Biochemist: What is the starting design, and how does it sit? The target is an acyl-(acyl-carrier-protein)--UDP-N-acetylglucosamine O-acyltransferase from the bacterial FCB group, and the binder is a 63-residue minibinder.

Target: MSRVDPRAAVSCPVPEGCTVEPFAVIGPEVVLSPGVIVGAHACIAGRTTLGRDVRIGPCAVIGTDPQDLKYAGEDTALEIGDRTVVREFANINRGTAATGKTVVGSDCLIMAYVHIAHDCRIGHRVIMANSVNLAGHVEVGDFATIGGLVPVHQFVRIGAYSMVGGGFRLPMDVPPFCLVGGHPMKVSSLNLIGLKRNGFTPERLDDLDRAFRLLFRDPGPVSTKAARITEEPGWGDDARALAGFLLSGSRGVIGS

Starting binder: SDEDEEEILENLRIYLDVLMLITDDDDDLEEVTEVFLEYYVDDDDEELKEKLKEILEEYLKRR

Structural biologist: Two binder helices make the contacts. The first lies across the target's strands and loops, from Leu179 past Met163 to Met111. The second meets the target helix carrying Leu192, Ile193, Lys196 and Arg197. Every structure and outcome here is predicted, not measured.

Biochemist: How do asparagine 11 to serine and valine 18 to serine, together, alter recognition of the target?

Structural biologist: Predicted recognition worsens sharply, leaving no reliable pose. In the parent, our best design so far, these first-helix residues both make contact: Asn11 touches the target's Leu179 and hydrogen-bonds to Ser188, while Val18 rests against Gly147 and Met163. Small, polar serines probably cover that surface poorly, though either mutation could be responsible.

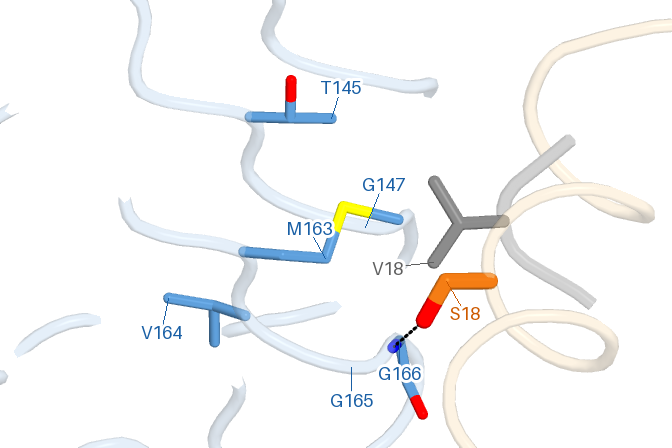
Valine 18 to serine near the target's Gly147, Met163 and Gly165, with the old side chain gray, the new one orange and target residues blue. The close-ups each come from a single predicted structure, whose polar contacts are dashed; the discussion ignores those that don't recur across predictions.

Biochemist: Is the binder improved by tyrosine 15 to methionine with valine 35 to tyrosine?

Structural biologist: It appears not; predicted binding is far worse, with no dependable placement. The parent's Tyr15 lies against the target's Met163, Leu179 and Ile193, hydrogen-bonding to Asn191 and the Gly194 backbone. Methionine lacks that hydroxyl, while tyrosine may crowd the second-helix spot where Val35 meets Ile193 and Lys196. The two effects can't be separated.

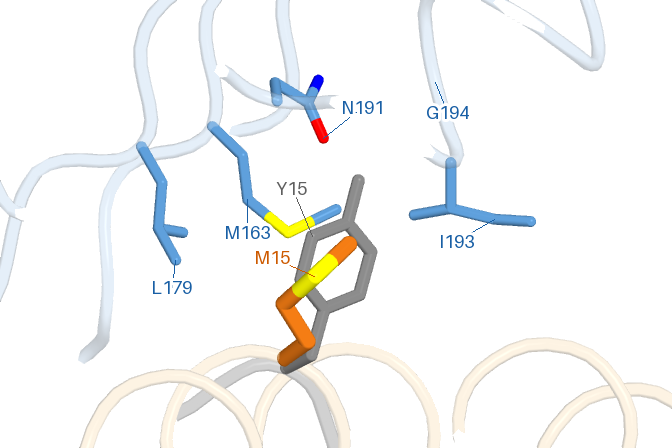
Tyrosine 15 to methionine, with the target's Met163, Leu179, Asn191 and Ile193.

Biochemist: Is asparagine 11 to valine with phenylalanine 36 to aspartate likely to harm binding?

Structural biologist: Yes, the prediction is severe harm, and the binder finds no convincing position. Valine cannot make Asn11's hydrogen bond, and aspartate puts a charge where Phe36 covers the target's Ile193. Burying a charge is usually costly, but neither mutation is isolated.

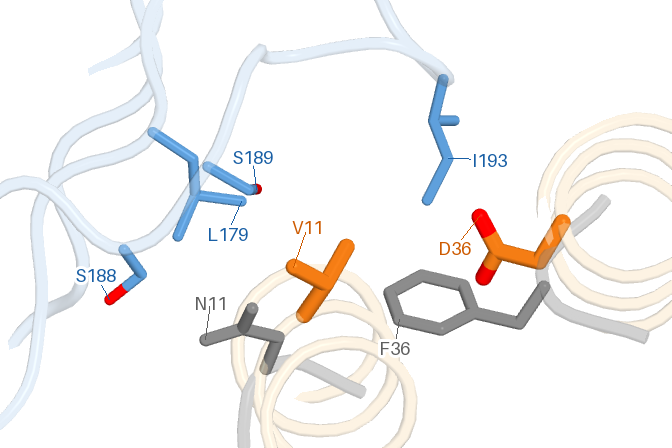
Asparagine 11 to valine and phenylalanine 36 to aspartate, with the target's Leu179, Ser188 and Ile193.

Biochemist: Is binding preserved in the glutamate 3 to tyrosine variant?

Structural biologist: Preserved and improved, in the model. Glu3, in the binder's N-terminal loop, has no lasting contact, whereas Tyr3 lies against the target's Ser189 and Arg217. An aromatic ring suits arginine's flat guanidinium group and long stem, which may explain the gain. The binder's Asp2 also gains a salt bridge to Arg213. This variant becomes the parent.

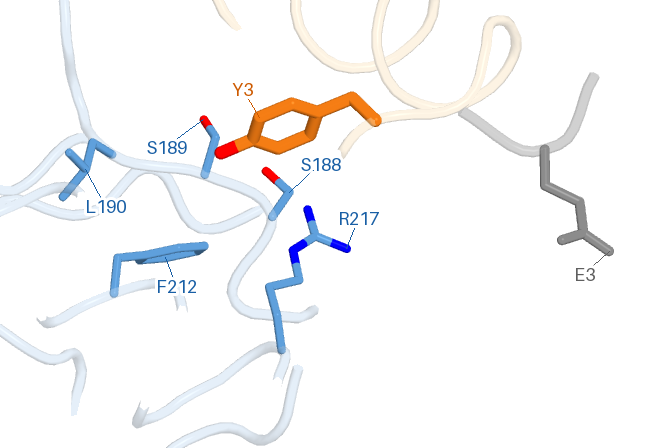
Glutamate 3 to tyrosine near the target's Ser189 and Arg217, with the old binder overlaid on the new pose.

Biochemist: How does asparagine 11 to isoleucine alter recognition?

Structural biologist: Predicted recognition is about the same. Ile11 keeps the target's Leu179 and touches Ser188 without hydrogen-bonding, so nonpolar contact seems able to replace that bond. Elsewhere, the binder's Tyr39 trades packing against Lys196 for a hydrogen bond to Asp209. The parent stays.

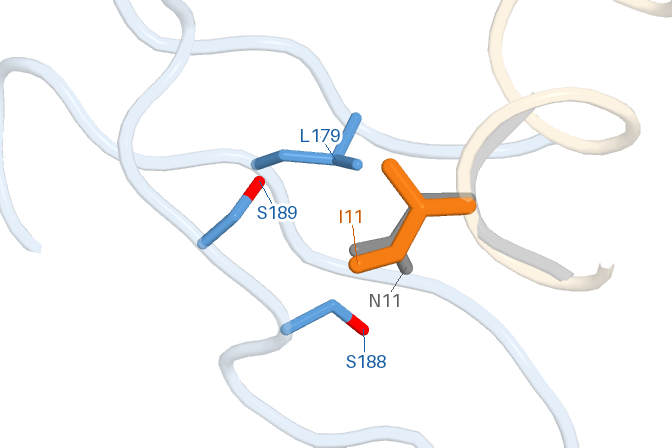
Asparagine 11 to isoleucine, with the target's Leu179, Ser188 and Ser189.

Biochemist: Is the binder improved by asparagine 11 to isoleucine combined with tyrosine 39 to lysine?

Structural biologist: It appears not; the prediction hardly changes. Ile11 sits as before. On the second helix, Tyr39 touches the target's Leu192 and Lys196, hydrogen-bonding to the latter; Lys39 keeps only Leu192. The ring therefore seems dispensable, at least alongside Ile11. Neither mutation is kept.

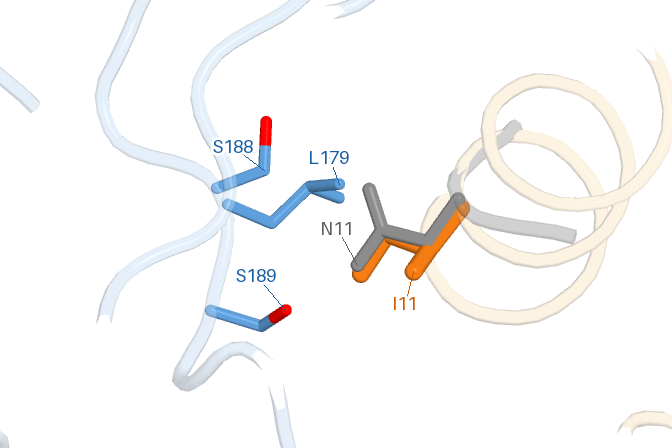
Asparagine 11 to isoleucine in the double variant, beside the target's Leu179 and Ser188.

Biochemist: Is isoleucine 14 to serine likely to be harmful?

Structural biologist: Yes, it is predicted to be very harmful, with no trustworthy pose remaining. Ile14, on the first helix, presses against the target's Gly181. Glycine leaves a strand's backbone exposed for a bulky nonpolar side chain to cover, and serine is probably too small and polar for the job.

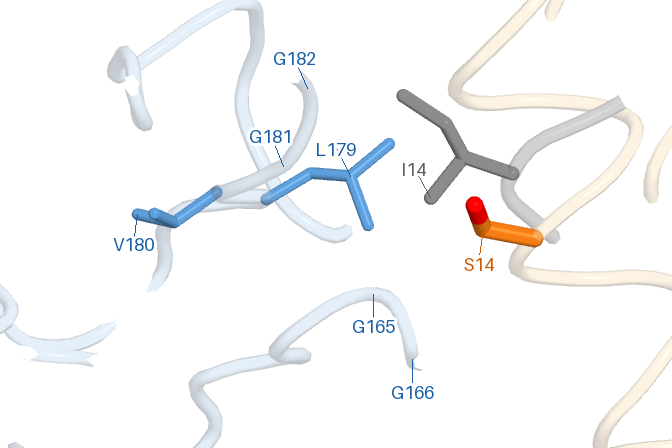
Isoleucine 14 to serine, with the target's Gly165, Leu179 and Gly181.

Biochemist: Is binding preserved with tyrosine 3 to tryptophan plus valine 18 to serine?

Structural biologist: No, predicted binding is greatly reduced. Trp3 keeps the target's Arg217 and exchanges Ser189 for Phe212 and Arg213. Ser18 loses valine's contacts with Gly147 and Met163, only grazing Gly165, Leu179 and Gly181. The binder's Asn11 and Leu21 also lose Leu179 and Ala129, respectively. Both variants containing Ser18 fare badly, which casts suspicion on it, though each carries another mutation.

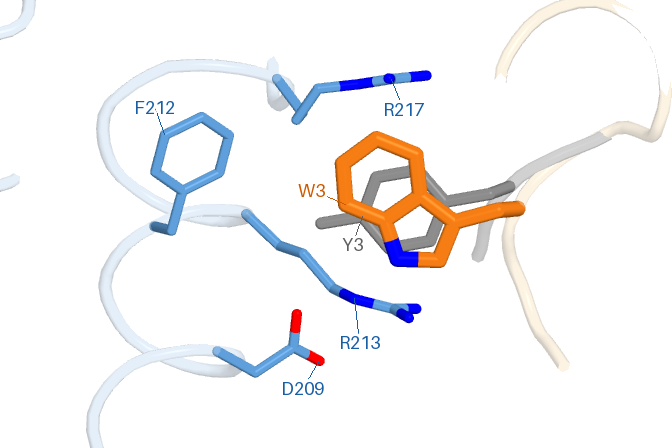
Tyrosine 3 to tryptophan near the target's Phe212, Arg213 and Arg217, with the old binder overlaid on the new pose.

Biochemist: How do glutamate 7 to arginine and valine 32 to lysine alter recognition?

Structural biologist: Recognition is predicted to worsen drastically, and the binder's placement becomes uncertain. On the first helix, Glu7 forms a salt bridge with the target's Arg217; on the second, Val32 touches Ile193, near Arg197. Both replacements bring positive charge to a basic surface, so repulsion is plausible at either site.

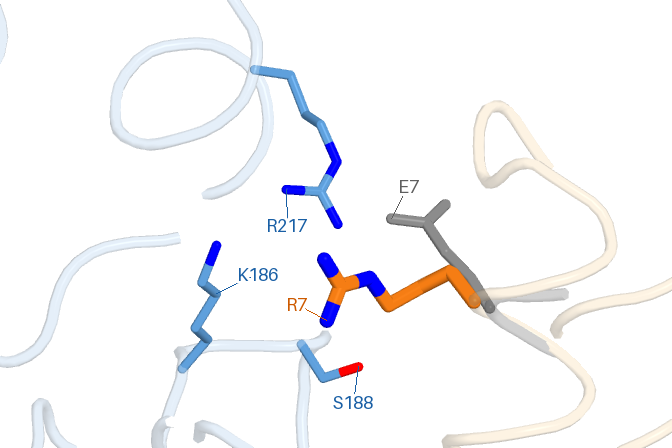
Glutamate 7 to arginine, with the target's Lys186, Ser188 and Arg217.

Biochemist: Is the binder improved by glutamate 38 to leucine with tyrosine 39 to leucine?

Structural biologist: It appears not; modelled binding is much worse. Glu38 only brushes the target's Lys196, and Leu38 holds no contact. Leu39 keeps Leu192 but loses Lys196, and the binder's Tyr15 loses its bond to Gly194. Since Lys39 is tolerated without that Lys196 contact, removing the acid at 38 may matter, but the contacts don't explain so large a drop.

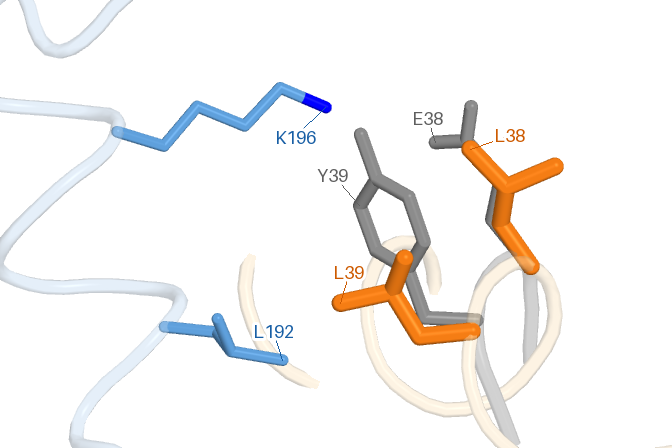
Glutamate 38 to leucine and tyrosine 39 to leucine, with the target's Leu192 and Lys196.

Biochemist: Is aspartate 2 to glycine with tyrosine 39 to glutamate likely to be harmful?

Structural biologist: No, the pair is predicted to be beneficial. Gly2 gives up the salt bridge to the target's Arg213, just skimming it and Arg217. Glu39 still touches Leu192 and replaces tyrosine's hydrogen bond to Lys196 with a salt bridge. That charge pairing could help, as could a more flexible loop. Both mutations pass into the new parent.

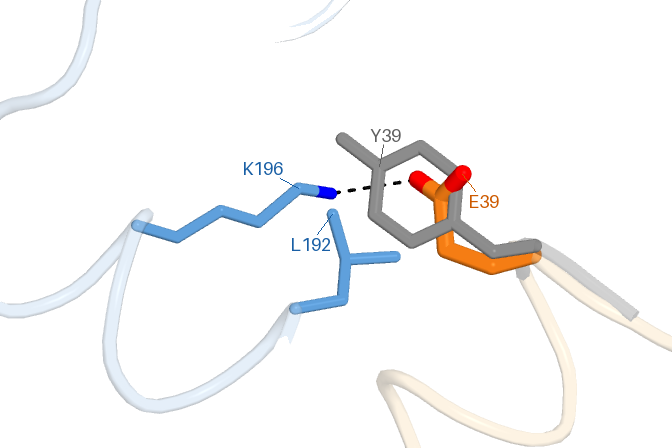
Tyrosine 39 to glutamate, with the target's Leu192 and Lys196.

Biochemist: Is binding preserved in the valine 35 to glutamate variant?

Structural biologist: No, it's reduced in the prediction. Glu35 keeps valine's contact with the target's Ile193 and adds a salt bridge to Arg197, but the binder's Val32 loses Ile193. The binder's Asp28 and Glu31 already pair with that arginine, so another acid may add little while disturbing a nonpolar patch. Val35 stays.

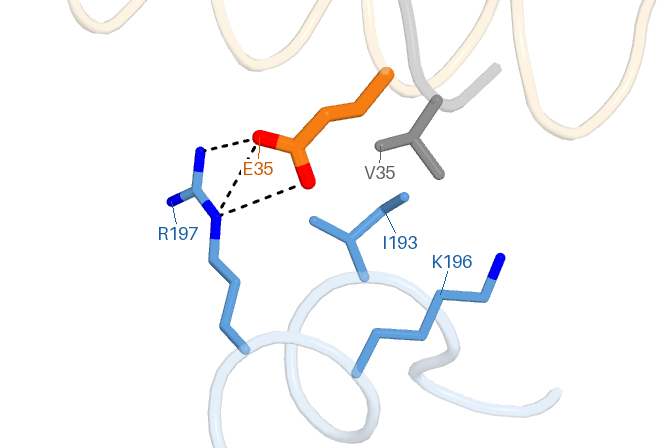
Valine 35 to glutamate, with the target's Ile193, Lys196 and Arg197.

Biochemist: How do tyrosine 15 to alanine and leucine 21 to aspartate alter recognition?

Structural biologist: Predicted recognition improves. Ala15 sheds tyrosine's hydrogen bonds and its contact with the target's Ile193, and scarcely reaches Met163. Asp21, further along the first helix, keeps leucine's contact with Ala129 and adds a hydrogen bond to the Gly148 backbone. Elsewhere, the binder's Val18 gains Gly165, and Glu31 gains Ile193 as Val35 and Phe36 leave it. The smaller residue may let the helices resettle, or the new bond may outweigh the losses. Either way, Tyr15 isn't essential here, and this becomes the parent.

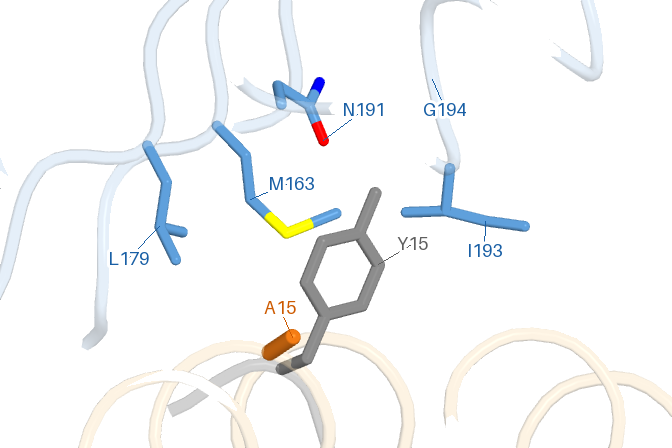
Tyrosine 15 to alanine, with the target's Met163, Asn191, Ile193 and Gly194.

Biochemist: Is the binder improved by tyrosine 3 to phenylalanine?

Structural biologist: It appears not; predicted binding is essentially unchanged. Phe3 meets the same target residues, Ser189 and Arg217, suggesting that the ring matters more than the hydroxyl. The parent keeps Tyr3.

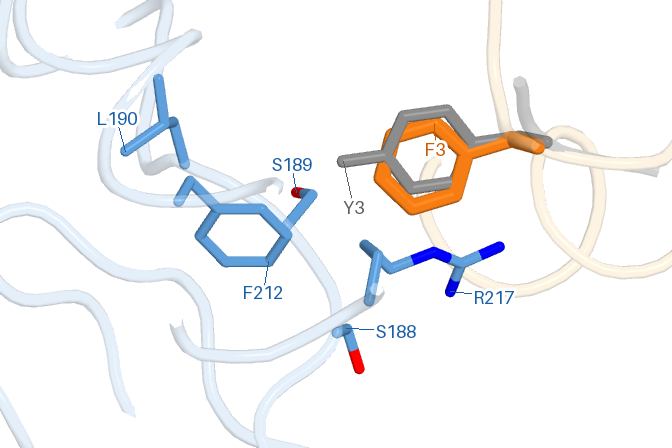
Tyrosine 3 to phenylalanine, with the target's Ser189, Phe212 and Arg217.

Biochemist: Is leucine 19 to tyrosine with valine 35 to glutamate likely to be harmful?

Structural biologist: Yes, likely harmful, according to the model. Leu19, on the first helix, has no stable contact; Tyr19 reaches the target's Met163 and hydrogen-bonds to Arg197. Glu35 swaps valine's Leu192 and Lys196 contacts for Ile193 and a salt bridge to Arg197. Meanwhile, the binder's Asp28 loses Arg197, and Glu31 and Val32 lose Ile193, although Phe36 regains it. The new contacts seem to displace existing ones. Glu35 alone also hurts the earlier parent, so Tyr19's share is unclear. Neither is kept.

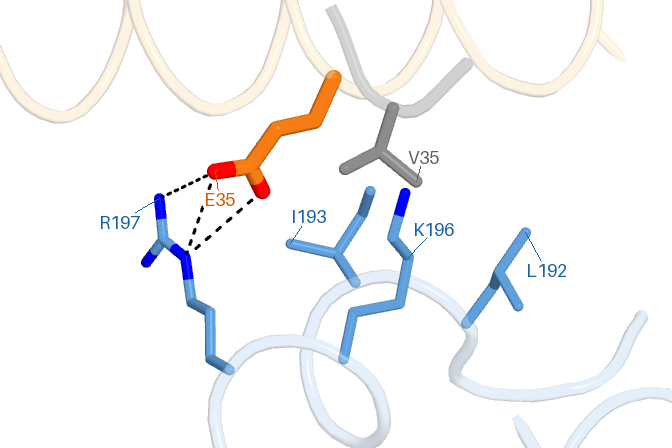
Valine 35 to glutamate, with the target's Leu192, Ile193, Lys196 and Arg197.

Biochemist: Which design is best overall?

Structural biologist: The one combining Gly2, Tyr3, Ala15, Asp21 and Glu39. It is predicted to bind far better than the starting design, with a confidently modelled interface.

Final binder: SGYDEEEILENLRIALDVLMDITDDDDDLEEVTEVFLEEYVDDDDEELKEKLKEILEEYLKRR

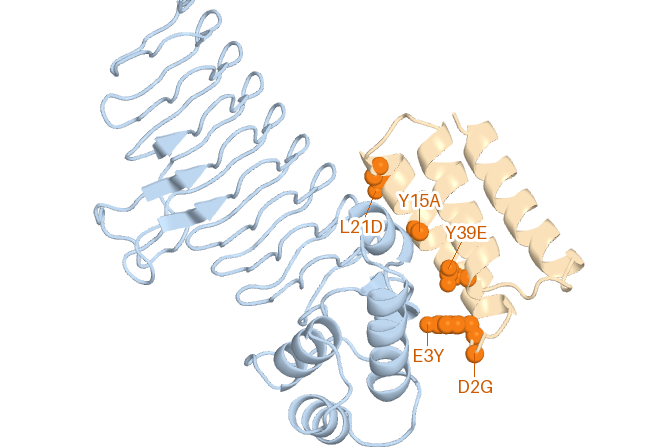
The final complex, with the target pale blue, the binder pale orange and the side chains that differ from the start as orange spheres.

Biochemist: So what does this target want from a binder?

Structural biologist: The predictions favor a nonpolar center with acids around it. On the binder's first helix, Ile14, Val18 and Ile22 cover the target's Gly181, Met163 and Met111 regions, with the clearest evidence for keeping bulk at 14. Position 11 accepts asparagine or isoleucine, and a tyrosine or phenylalanine ring at 3 suits Ser189 and Arg217. On the second helix, Val32, Val35 and Tyr40 cover Leu192 and Ile193.

Acids at binder positions 7, 28, 31, 38 and 39 face the target's Arg217, Arg197 and Lys196. Gly2 with Glu39, and Ala15 with Asp21, are supported only as pairs.

The predictions argue against serine at 14 and glutamate at 35, despite its extra salt bridge. Less certainly, because the mutations come paired, they disfavor serine at 18, positive charge at 7 or 32, aspartate at 36, and leucines at 38 and 39.